The target is a ferrous iron transporter FeoA-like domain-containing protein.

Target sequence: MKTLGDVAVGDSSVIVKLHGTGALRRHLMDMGLIKGTAFKVVKVAPLGDPVQITVRGYELSIRKEEAAIVEVE

Starting antibody Fv, with heavy (HC) and light (LC) chains each numbered sequentially: VH: QVQLQQSGAELVRPGTSVKVSCKASGYTFTDSATQWIKQRPGQGLEWIGVIDQKVGYTDYNANFKGKATLTADKSSSIVYMQLSSLTSDDSAVYFCAREDDDDFIALEYWGQGTTLTVSS VL: DVVMTQTPLSLPVSLGDQASISCSSSQSLLHSDGNTYLHWYLQKPGQSPKLLIYKASNRFSGVPDRFSGSGSGTYFTLKISRVEAEDLGVYFCSQNLQEPETFGGGTKLEIK

This is the structural model for those sequences.
């Protein structure tokens, strides 16, 4: 099973499912991370946190813990 | 039917550790996160943390960081909670609980509870 | 953390009475999706909690229609139109809008 945290810099994928608690999922959905949405990984900081992506034409920084619960294609 | 079956009551000495199990059946173990709740008499319900074994995710209430450790065994459909450095404040009933896989809104399924007594 | 406050702590009733239990939160439980993440549970003696009402006003499957939830923002009410013996126990409100999930202190519904 592949997560957003497994996507290499420069690569794109599509969100399949959000895991975790309802509270965490709702937070990620507010940020634009919704099932079926395409994204591209732009940059990953040295310790893997944060992960910077583009989604729907805007940039978003995601914590390592958040990236780990986002299942992707 | 969805069921969460917890391990039996524990009587332990202060300063030791204990491991409580929660076995899930009636649904796919890896599709839903397992949450843990502490209940002391007169202190109500306190959320301990969550484990989502499908993605290897854990998170803890700050009050339980360093106290509780959540792990899972996918092959047996069992989630474990280890409590360390036990004190009398850890004496409580502990529940595992899960949100419904389809709804993700509230804790629909609860285990029967495991009573922990920490005494000298 | 979101603080949940329940009143009363104890609610003595006669069977057939109406009962009303209040819950307030230290901040709004309304999410941008339009839902309010406030829930009610009943814990009967010797049992685990069982979900009664989710998202402020929705009865969970199998919950009798004598139970109703209302409220918005930071103030919520659970009402029981005619208390039956099976309704006795401790009622908890909870919020899961934010981690950690937090619970009210409980209201014990008991016979006078």
């Amino acid at each position: 099973m592949k997560t957003l945290g497994d996507v290499a810099v420069g690569d794109s994928s599509v969100i399949v499912k959000l895991h975790g608690t309802g509270a965490l999922r709702r937070h990620l959905m507010d940020m634009g991370l919704i099932k079926g949405t395409a994204f591209k990984v732009v940059k990953v900081a040295p310790l893997g946190d944060p992960v910077q992506i583009t989604v729907r034409g805007y940039e978003l920084s995601i914590r390592k813990e958040e990236a780990a619960i986002v299942e992707v294609e | 039917q969805v069921q969460l079956q917890q391990s039996g009551a524990e009587l332990v000495r202060p300063g030791t550790s204990v491991k409580v199990s929660c076995k899930a059946s009636g649904y796919t173990f890896t599709d839903s996160a397992t949450q843990w709740i502490k209940q002391r008499p007169g202190q109500g319900l306190e959320w301990i943390g969550v484990i989502d074994q499908k993605v290897g995710y854990t998170d803890y209430n700050a009050n339980f960081k360093g106290k509780a450790t959540l792990t899972a065994d996918k092959s047996s459909s069992i989630v474990y909670m280890q409590l360390s450095s036990l004190t009398s404040d850890d004496s409580a009933v502990y529940f595992c609980a899960r949100e419904d896989d389809d709804d993700f809104i509230a804790l629909e399924y609860w285990g029967q509870g495991t009573t922990l007594t920490v005494s000298s | 953390d979101v603080v949940m406050t329940q009143t009363p702590l104890s609610l003595p009733v006669s069977l057939g009475d109406q009962a009303s239990i209040s819950c307030s939160s230290s901040q709004s439980l309304l999410h941008s999706d339009g839902n309010t993440y406030l829930h009610w549970y009943l814990q009967k003696p010797g049992q685990s909690p069982k979900l009664l009402i989710y998202k402020a006003s929705n009865r969970f499957s199998g919950v009798p229609d004598r139970f109703s939830g209302s409220g918005s923002g930071t103030y919520f009410t659970l009402k029981i139109s005619r208390v039956e013996a099976e309704d006795l126990g401790v009622y908890f409100c909870s919020q899961n809008l934010q981690e950690p999930e937090t619970f009210g202190g409980g209201t014990k519904l008991e016979i006078k």

All structures and effects described here are a model's unverified predictions, not measurements.

The starting design is the first reference. How does predicted affinity change with LC N96->L, at a residue with a backbone hydrogen bond to target R26? It falls. The model cannot place the variant reliably. Leucine keeps the backbone, so the trouble is probably a greasy side chain beside a charged arginine.

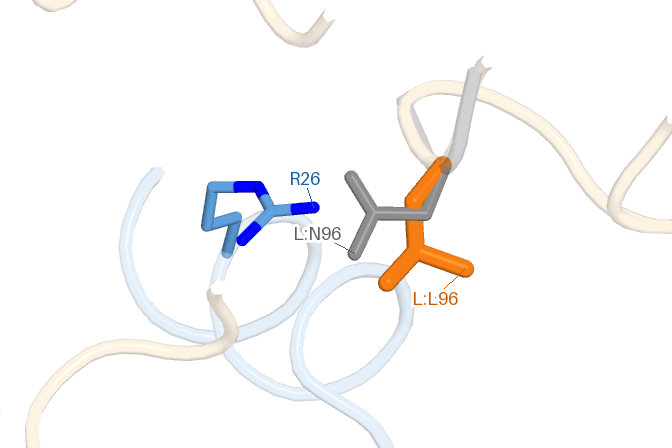
LC N96->L by target R26, overlaid on the reference pose, with the old side chain gray, the new orange and the target blue. Dashes in these pictures mark polar contacts in a single prediction; only those that persist from model to model count as bonds in the text.

LC S32 hydrogen-bonds to target D30. Would LC S32->F tighten or loosen the modelled grip? Loosen it greatly. No dependable pose emerges, perhaps because a bulky ring cannot replace a hydroxyl as the carboxylate's partner.

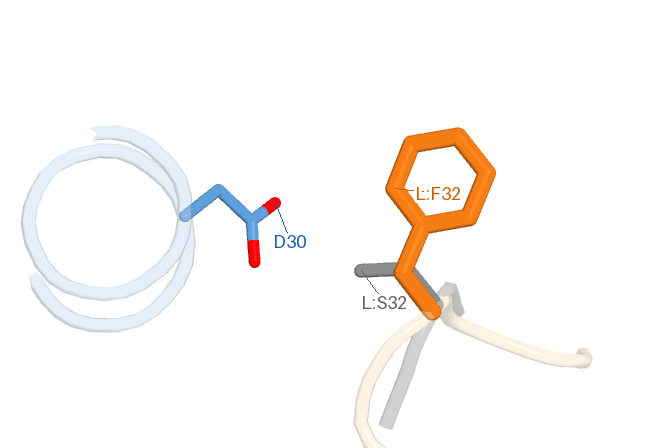
LC S32->F with target D30.

HC Y57 rests on target L24 and I69, and HC F104 on target R25. Is it true that HC Y57->R/F104->G would leave predicted binding unaffected? No, it drops. The pose becomes uncertain. Losing both aromatic surfaces is a plausible cause, though their shares cannot be separated.

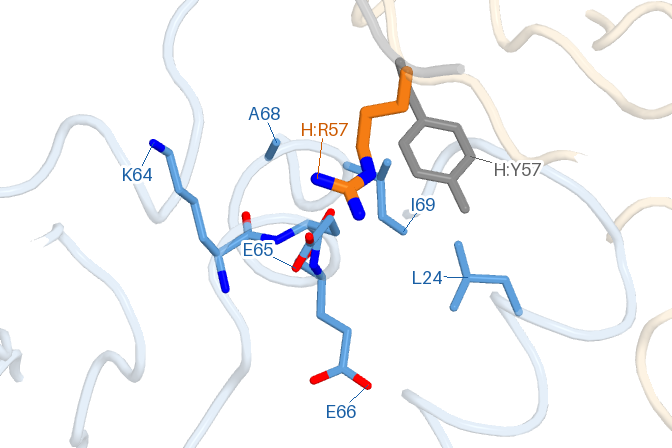
HC Y57->R, overlaid on the reference pose, with target L24 and I69.

HC K54 lies against target M1 and H19, while LC H31 touches target R26 and hydrogen-bonds to D30. True or false: HC K54->Q/LC H31->N and the reference bind about equally? False; the variant is predicted to bind worse. Without a trustworthy pose, neither mutation can be singled out.

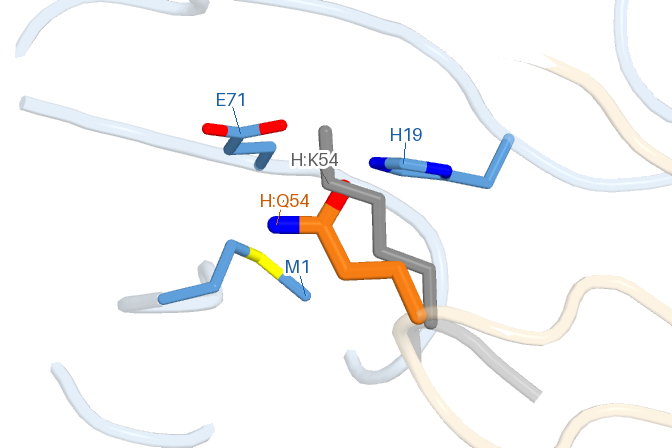
HC K54->Q with target M1, H19 and E71.

HC D52 hydrogen-bonds to the backbone of target G20, and LC E99 to target T21. What does HC D52->N/LC E99->L do to predicted affinity? It lowers it. The binding mode is unresolved. Leucine's side chain cannot hydrogen-bond to T21, which may matter, but the asparagine could also contribute.

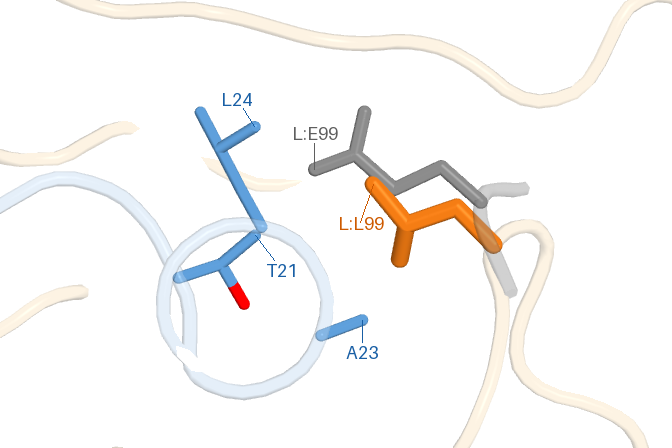
LC E99->L with target T21, A23 and L24.

Would HC Y57->W/LC E99->H, replacing the tyrosine on target L24 and I69 and the glutamate bonded to T21, strengthen or weaken the hold? Weaken it, the model predicts. No pose stands out. Both replacements keep some of the original chemistry, so shape may be the problem.

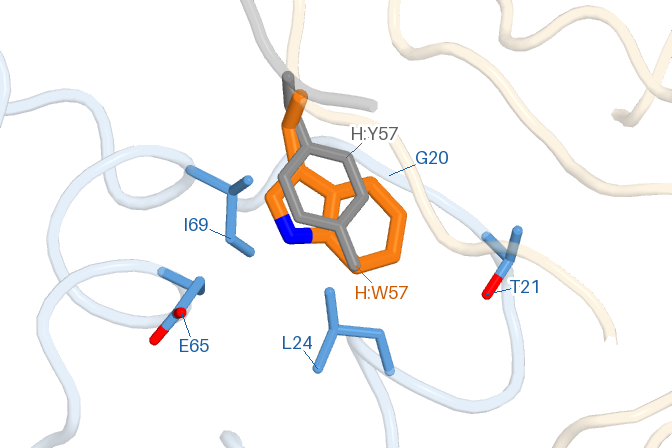
HC Y57->W, overlaid on the reference pose, with target G20, L24 and I69.

HC K54 contacts target M1 and H19, whereas LC E101 has no lasting contact. Would HC K54->G/LC E101->Y leave binding unaffected? No, predicted binding rises, and this becomes the reference. The glycine only grazes M1, but the tyrosine lies against target G22 and hydrogen-bonds to its backbone. HC D52 gains a hydrogen bond to H19 and HC D31 a backbone one to K17, although some packing on M1, G20 and T21 disappears. The tyrosine's reach and the room left by lysine may both help.

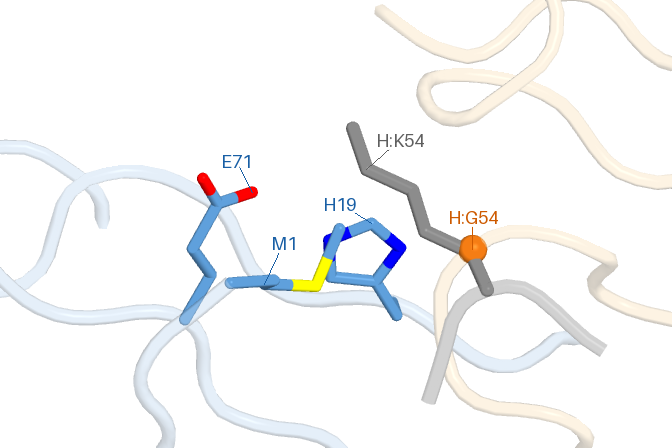
HC K54->G with target M1, H19 and E71.

LC N96 still makes its backbone hydrogen bond to target R26. True or false: LC N96->D binds about as well as the reference? False; it is predicted to bind far better and becomes the reference. That bond persists, HC V50 regains target T21, and HC E99 and D100 gain hydrogen bonds to G22 and R25. Aspartate has nearly asparagine's shape, so negative charge near the target's arginines is the likely benefit.

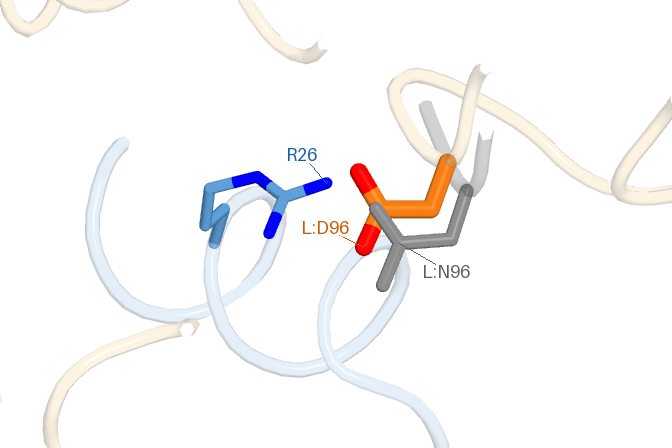
LC N96->D with target R26.

LC D33 just brushes target R26. How does predicted affinity respond to LC D33->Q? It falls sharply. The glutamine hydrogen-bonds to target D30, and LC D96 forms a salt bridge with R26, but HC E99, D100 and D101 lose hydrogen bonds to G22 and R25. Removing a negative charge near the arginines may outweigh the new contacts.

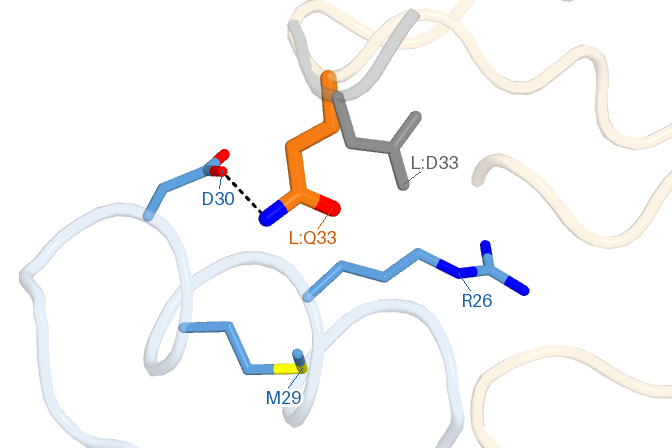
LC D33->Q with target R26, M29 and D30.

HC D31 touches target K17 and makes a backbone hydrogen bond to it, while LC H31 engages target R26 and D30. Would HC D31->F/LC H31->N tighten or loosen the predicted grip? Loosen it considerably. Phenylalanine keeps the K17 contacts, but asparagine loses D30 and scarcely reaches R26. Heavy-chain packing on G20, T21 and L24 also slips. Lost charge attraction to K17 and poorer coverage of R26 are both candidate causes.

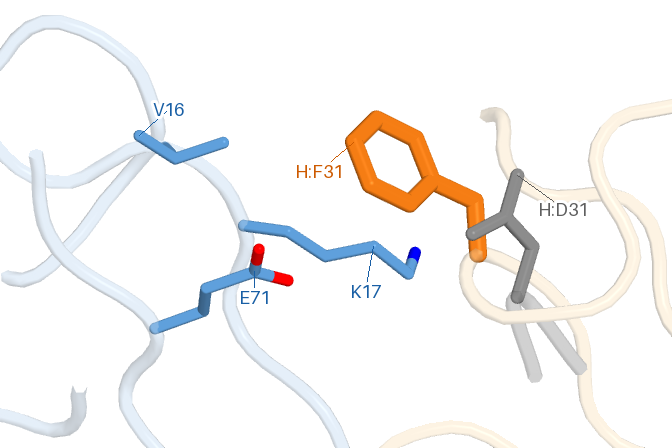
HC D31->F with target V16, K17 and E71.

HC D52 hydrogen-bonds to target H19 and G20, and LC Y101 touches target T21 and bonds to the G22 and A23 backbone. Is it true that HC D52->S/LC Y101->V would leave binding unaffected? No, predicted binding drops steeply. Serine keeps only the G20 bond, and valine makes no stable contact. Both seem too short to do the original jobs.

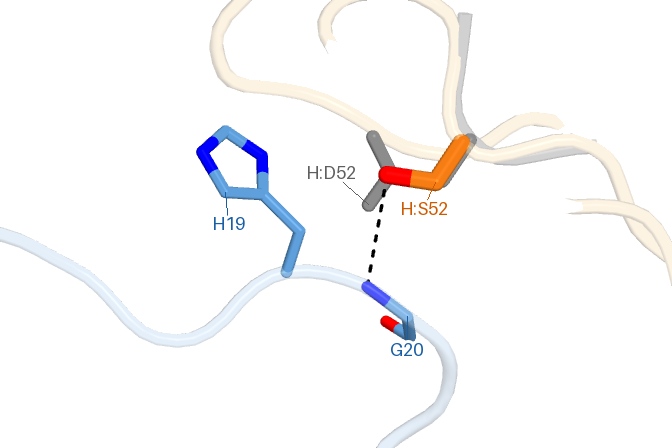
HC D52->S with target H19 and G20.

HC Q53 has no persistent target contact, and LC E99 touches and hydrogen-bonds to target T21. True or false: HC Q53->P/LC E99->Q and the reference bind about equally? False; the variant is predicted to bind better and becomes the reference. Glutamine preserves the T21 contacts, while proline stays off the target. LC D96 gains a salt bridge to R26, and LC Y101 packs against A23. Proline may stiffen its loop, or a neutral amide may suit T21, but this step cannot distinguish them.

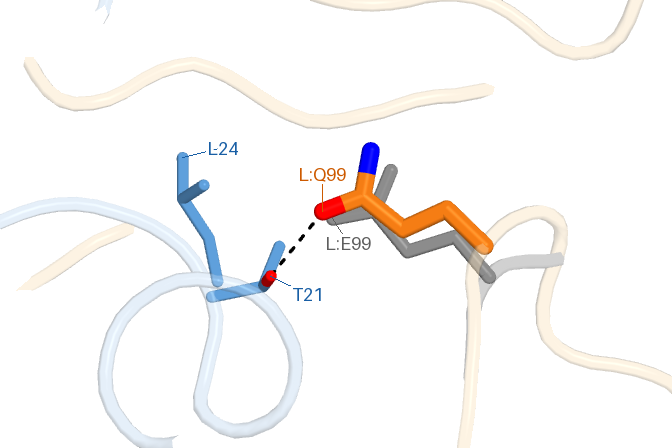
LC E99->Q with target T21 and L24.

HC V55 sits on target H19 and I69, and HC Y57 on target G20, L24 and I69. What happens to predicted affinity with HC V55->W/Y57->N? It falls a long way. The model finds no convincing pose. Tryptophan may crowd this largely nonpolar patch, while asparagine probably leaves it poorly covered.

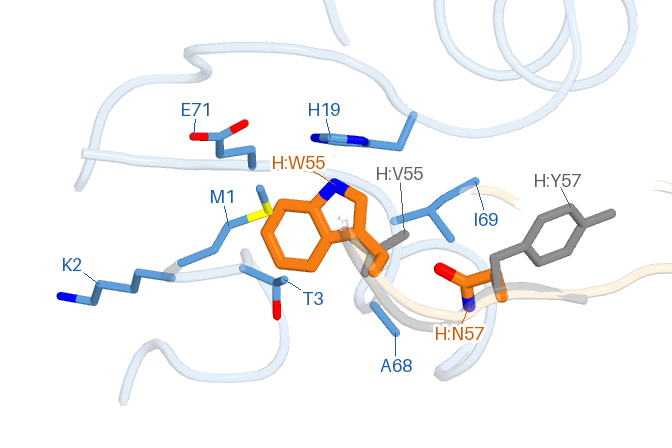
HC V55->W/Y57->N, overlaid on the reference pose, with target H19, A68 and I69.

HC G54 skims target M1, and LC S32 hydrogen-bonds to target D30. Would HC G54->K/LC S32->K tighten or loosen the modelled hold? Loosen it. The restored HC lysine touches M1 and H19 again, but the HC D31 bond to K17 and the HC D52 bond to H19 vanish, suggesting that it competes with them. The LC lysine touches D30 without a hydrogen bond, which may also cost something.

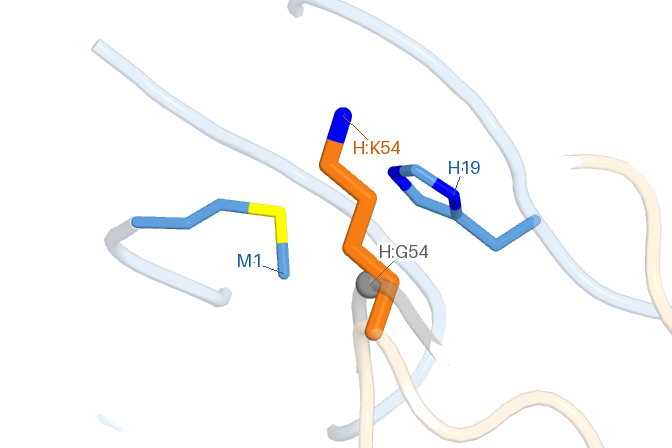
HC G54->K with target M1 and H19.

LC H31 leans on target R26 and hydrogen-bonds to D30. Is it true that LC H31->D would leave predicted binding unaffected? Yes, essentially, and the reference stays. The aspartate gives up D30 and forms a salt bridge with R26, while LC D96 loses its own. One bridge appears simply to replace another.

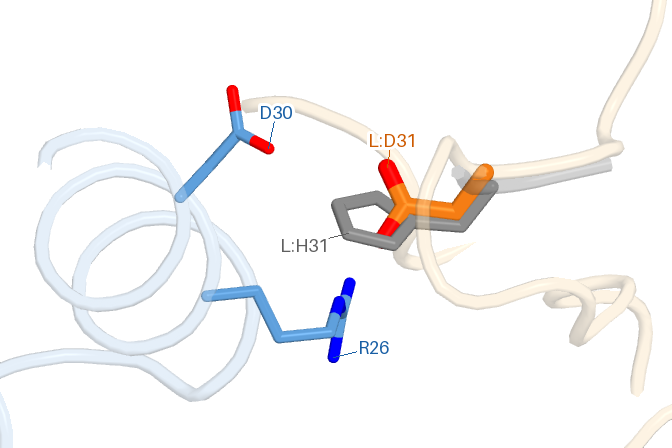
LC H31->D with target R26 and D30.

HC G54 lightly touches target M1, while HC E99 contacts target T21, bonds to the G22 backbone and forms a salt bridge with R25. True or false: HC G54->L/E99->N binds about as well as the reference? False; it is predicted to bind far worse. Its placement is unreliable. Asparagine cannot form the salt bridge, and leucine may intrude near H19.

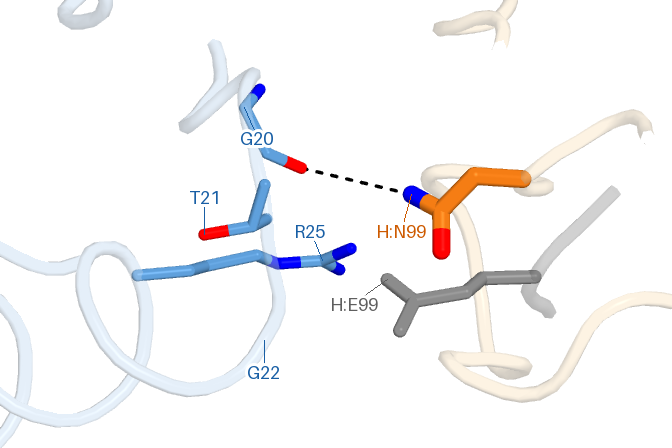
HC E99->N with target T21, G22 and R25.

HC G54 sits at the edge of target M1, and LC Y37 lies against target R26. How does predicted affinity change with HC G54->A/LC Y37->H? It drops substantially. No pose is well supported. Histidine may cover the arginine less well, or position 54 may need glycine's backbone freedom.

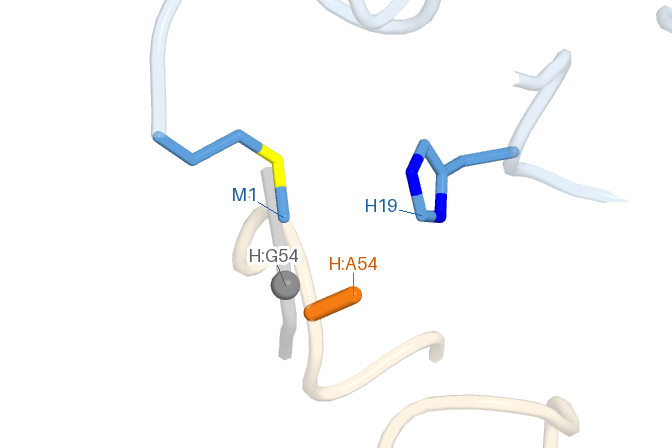
HC G54->A with target M1 and H19.

HC T30 grazes target M1 and H19, and LC Q99 hydrogen-bonds to target T21. Would HC T30->S/LC Q99->Y tighten or loosen the predicted grip? Loosen it markedly. Serine keeps the faint contacts, but tyrosine has no consistent hold on the target. Losing T21 is the likelier cause, though it is not isolated.

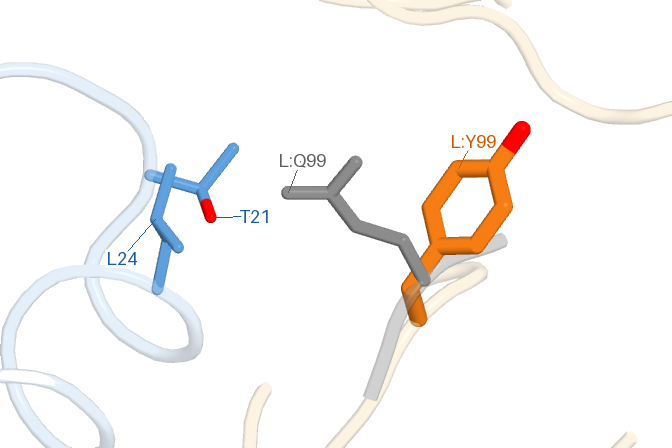
LC Q99->Y with target T21 and L24.

The best design carries HC Q53->P/K54->G and LC N96->D/E99->Q/E101->Y, and is predicted to bind far better than the start.

Its sequence: VH: QVQLQQSGAELVRPGTSVKVSCKASGYTFTDSATQWIKQRPGQGLEWIGVIDPGVGYTDYNANFKGKATLTADKSSSIVYMQLSSLTSDDSAVYFCAREDDDDFIALEYWGQGTTLTVSS VL: DVVMTQTPLSLPVSLGDQASISCSSSQSLLHSDGNTYLHWYLQKPGQSPKLLIYKASNRFSGVPDRFSGSGSGTYFTLKISRVEAEDLGVYFCSQDLQQPYTFGGGTKLEIK

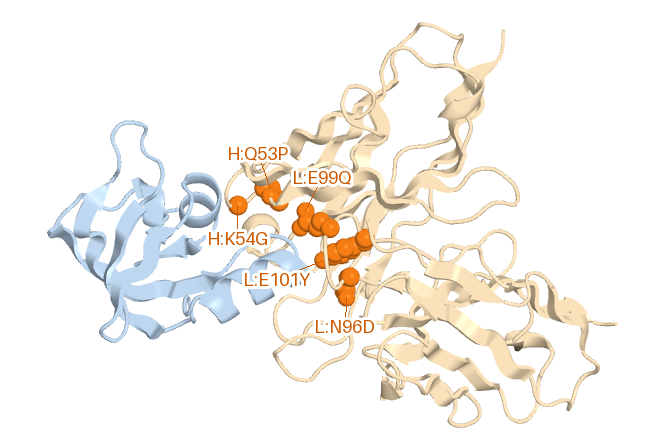
The whole final complex, with the target pale blue, the binder pale orange and the changed side chains as orange spheres.

The predictions favor acidic and aromatic side chains around target R25 and R26: aspartate at LC 33 and 96, glutamate at HC 99, and the rings of HC F104 and LC Y37. Target D30 is best met by the small hydroxyl of LC S32, while LC 31 accepts histidine or aspartate.

Along target H19 to A23, they favor well-placed hydrogen bonds from HC D52, LC Q99 and LC Y101, with glycine at HC 54 and proline beside it. Target L24 and I69 suit the nonpolar surfaces of HC Y57 and V55. Several of these preferences rest on paired mutations and remain tentative.

The changes to avoid are removing negative charge near the arginines, putting bulk at LC 32 or leucine or a ring at LC 99, and shrinking the aromatic contacts. A new contact is no gain in the model when it displaces others that matter more.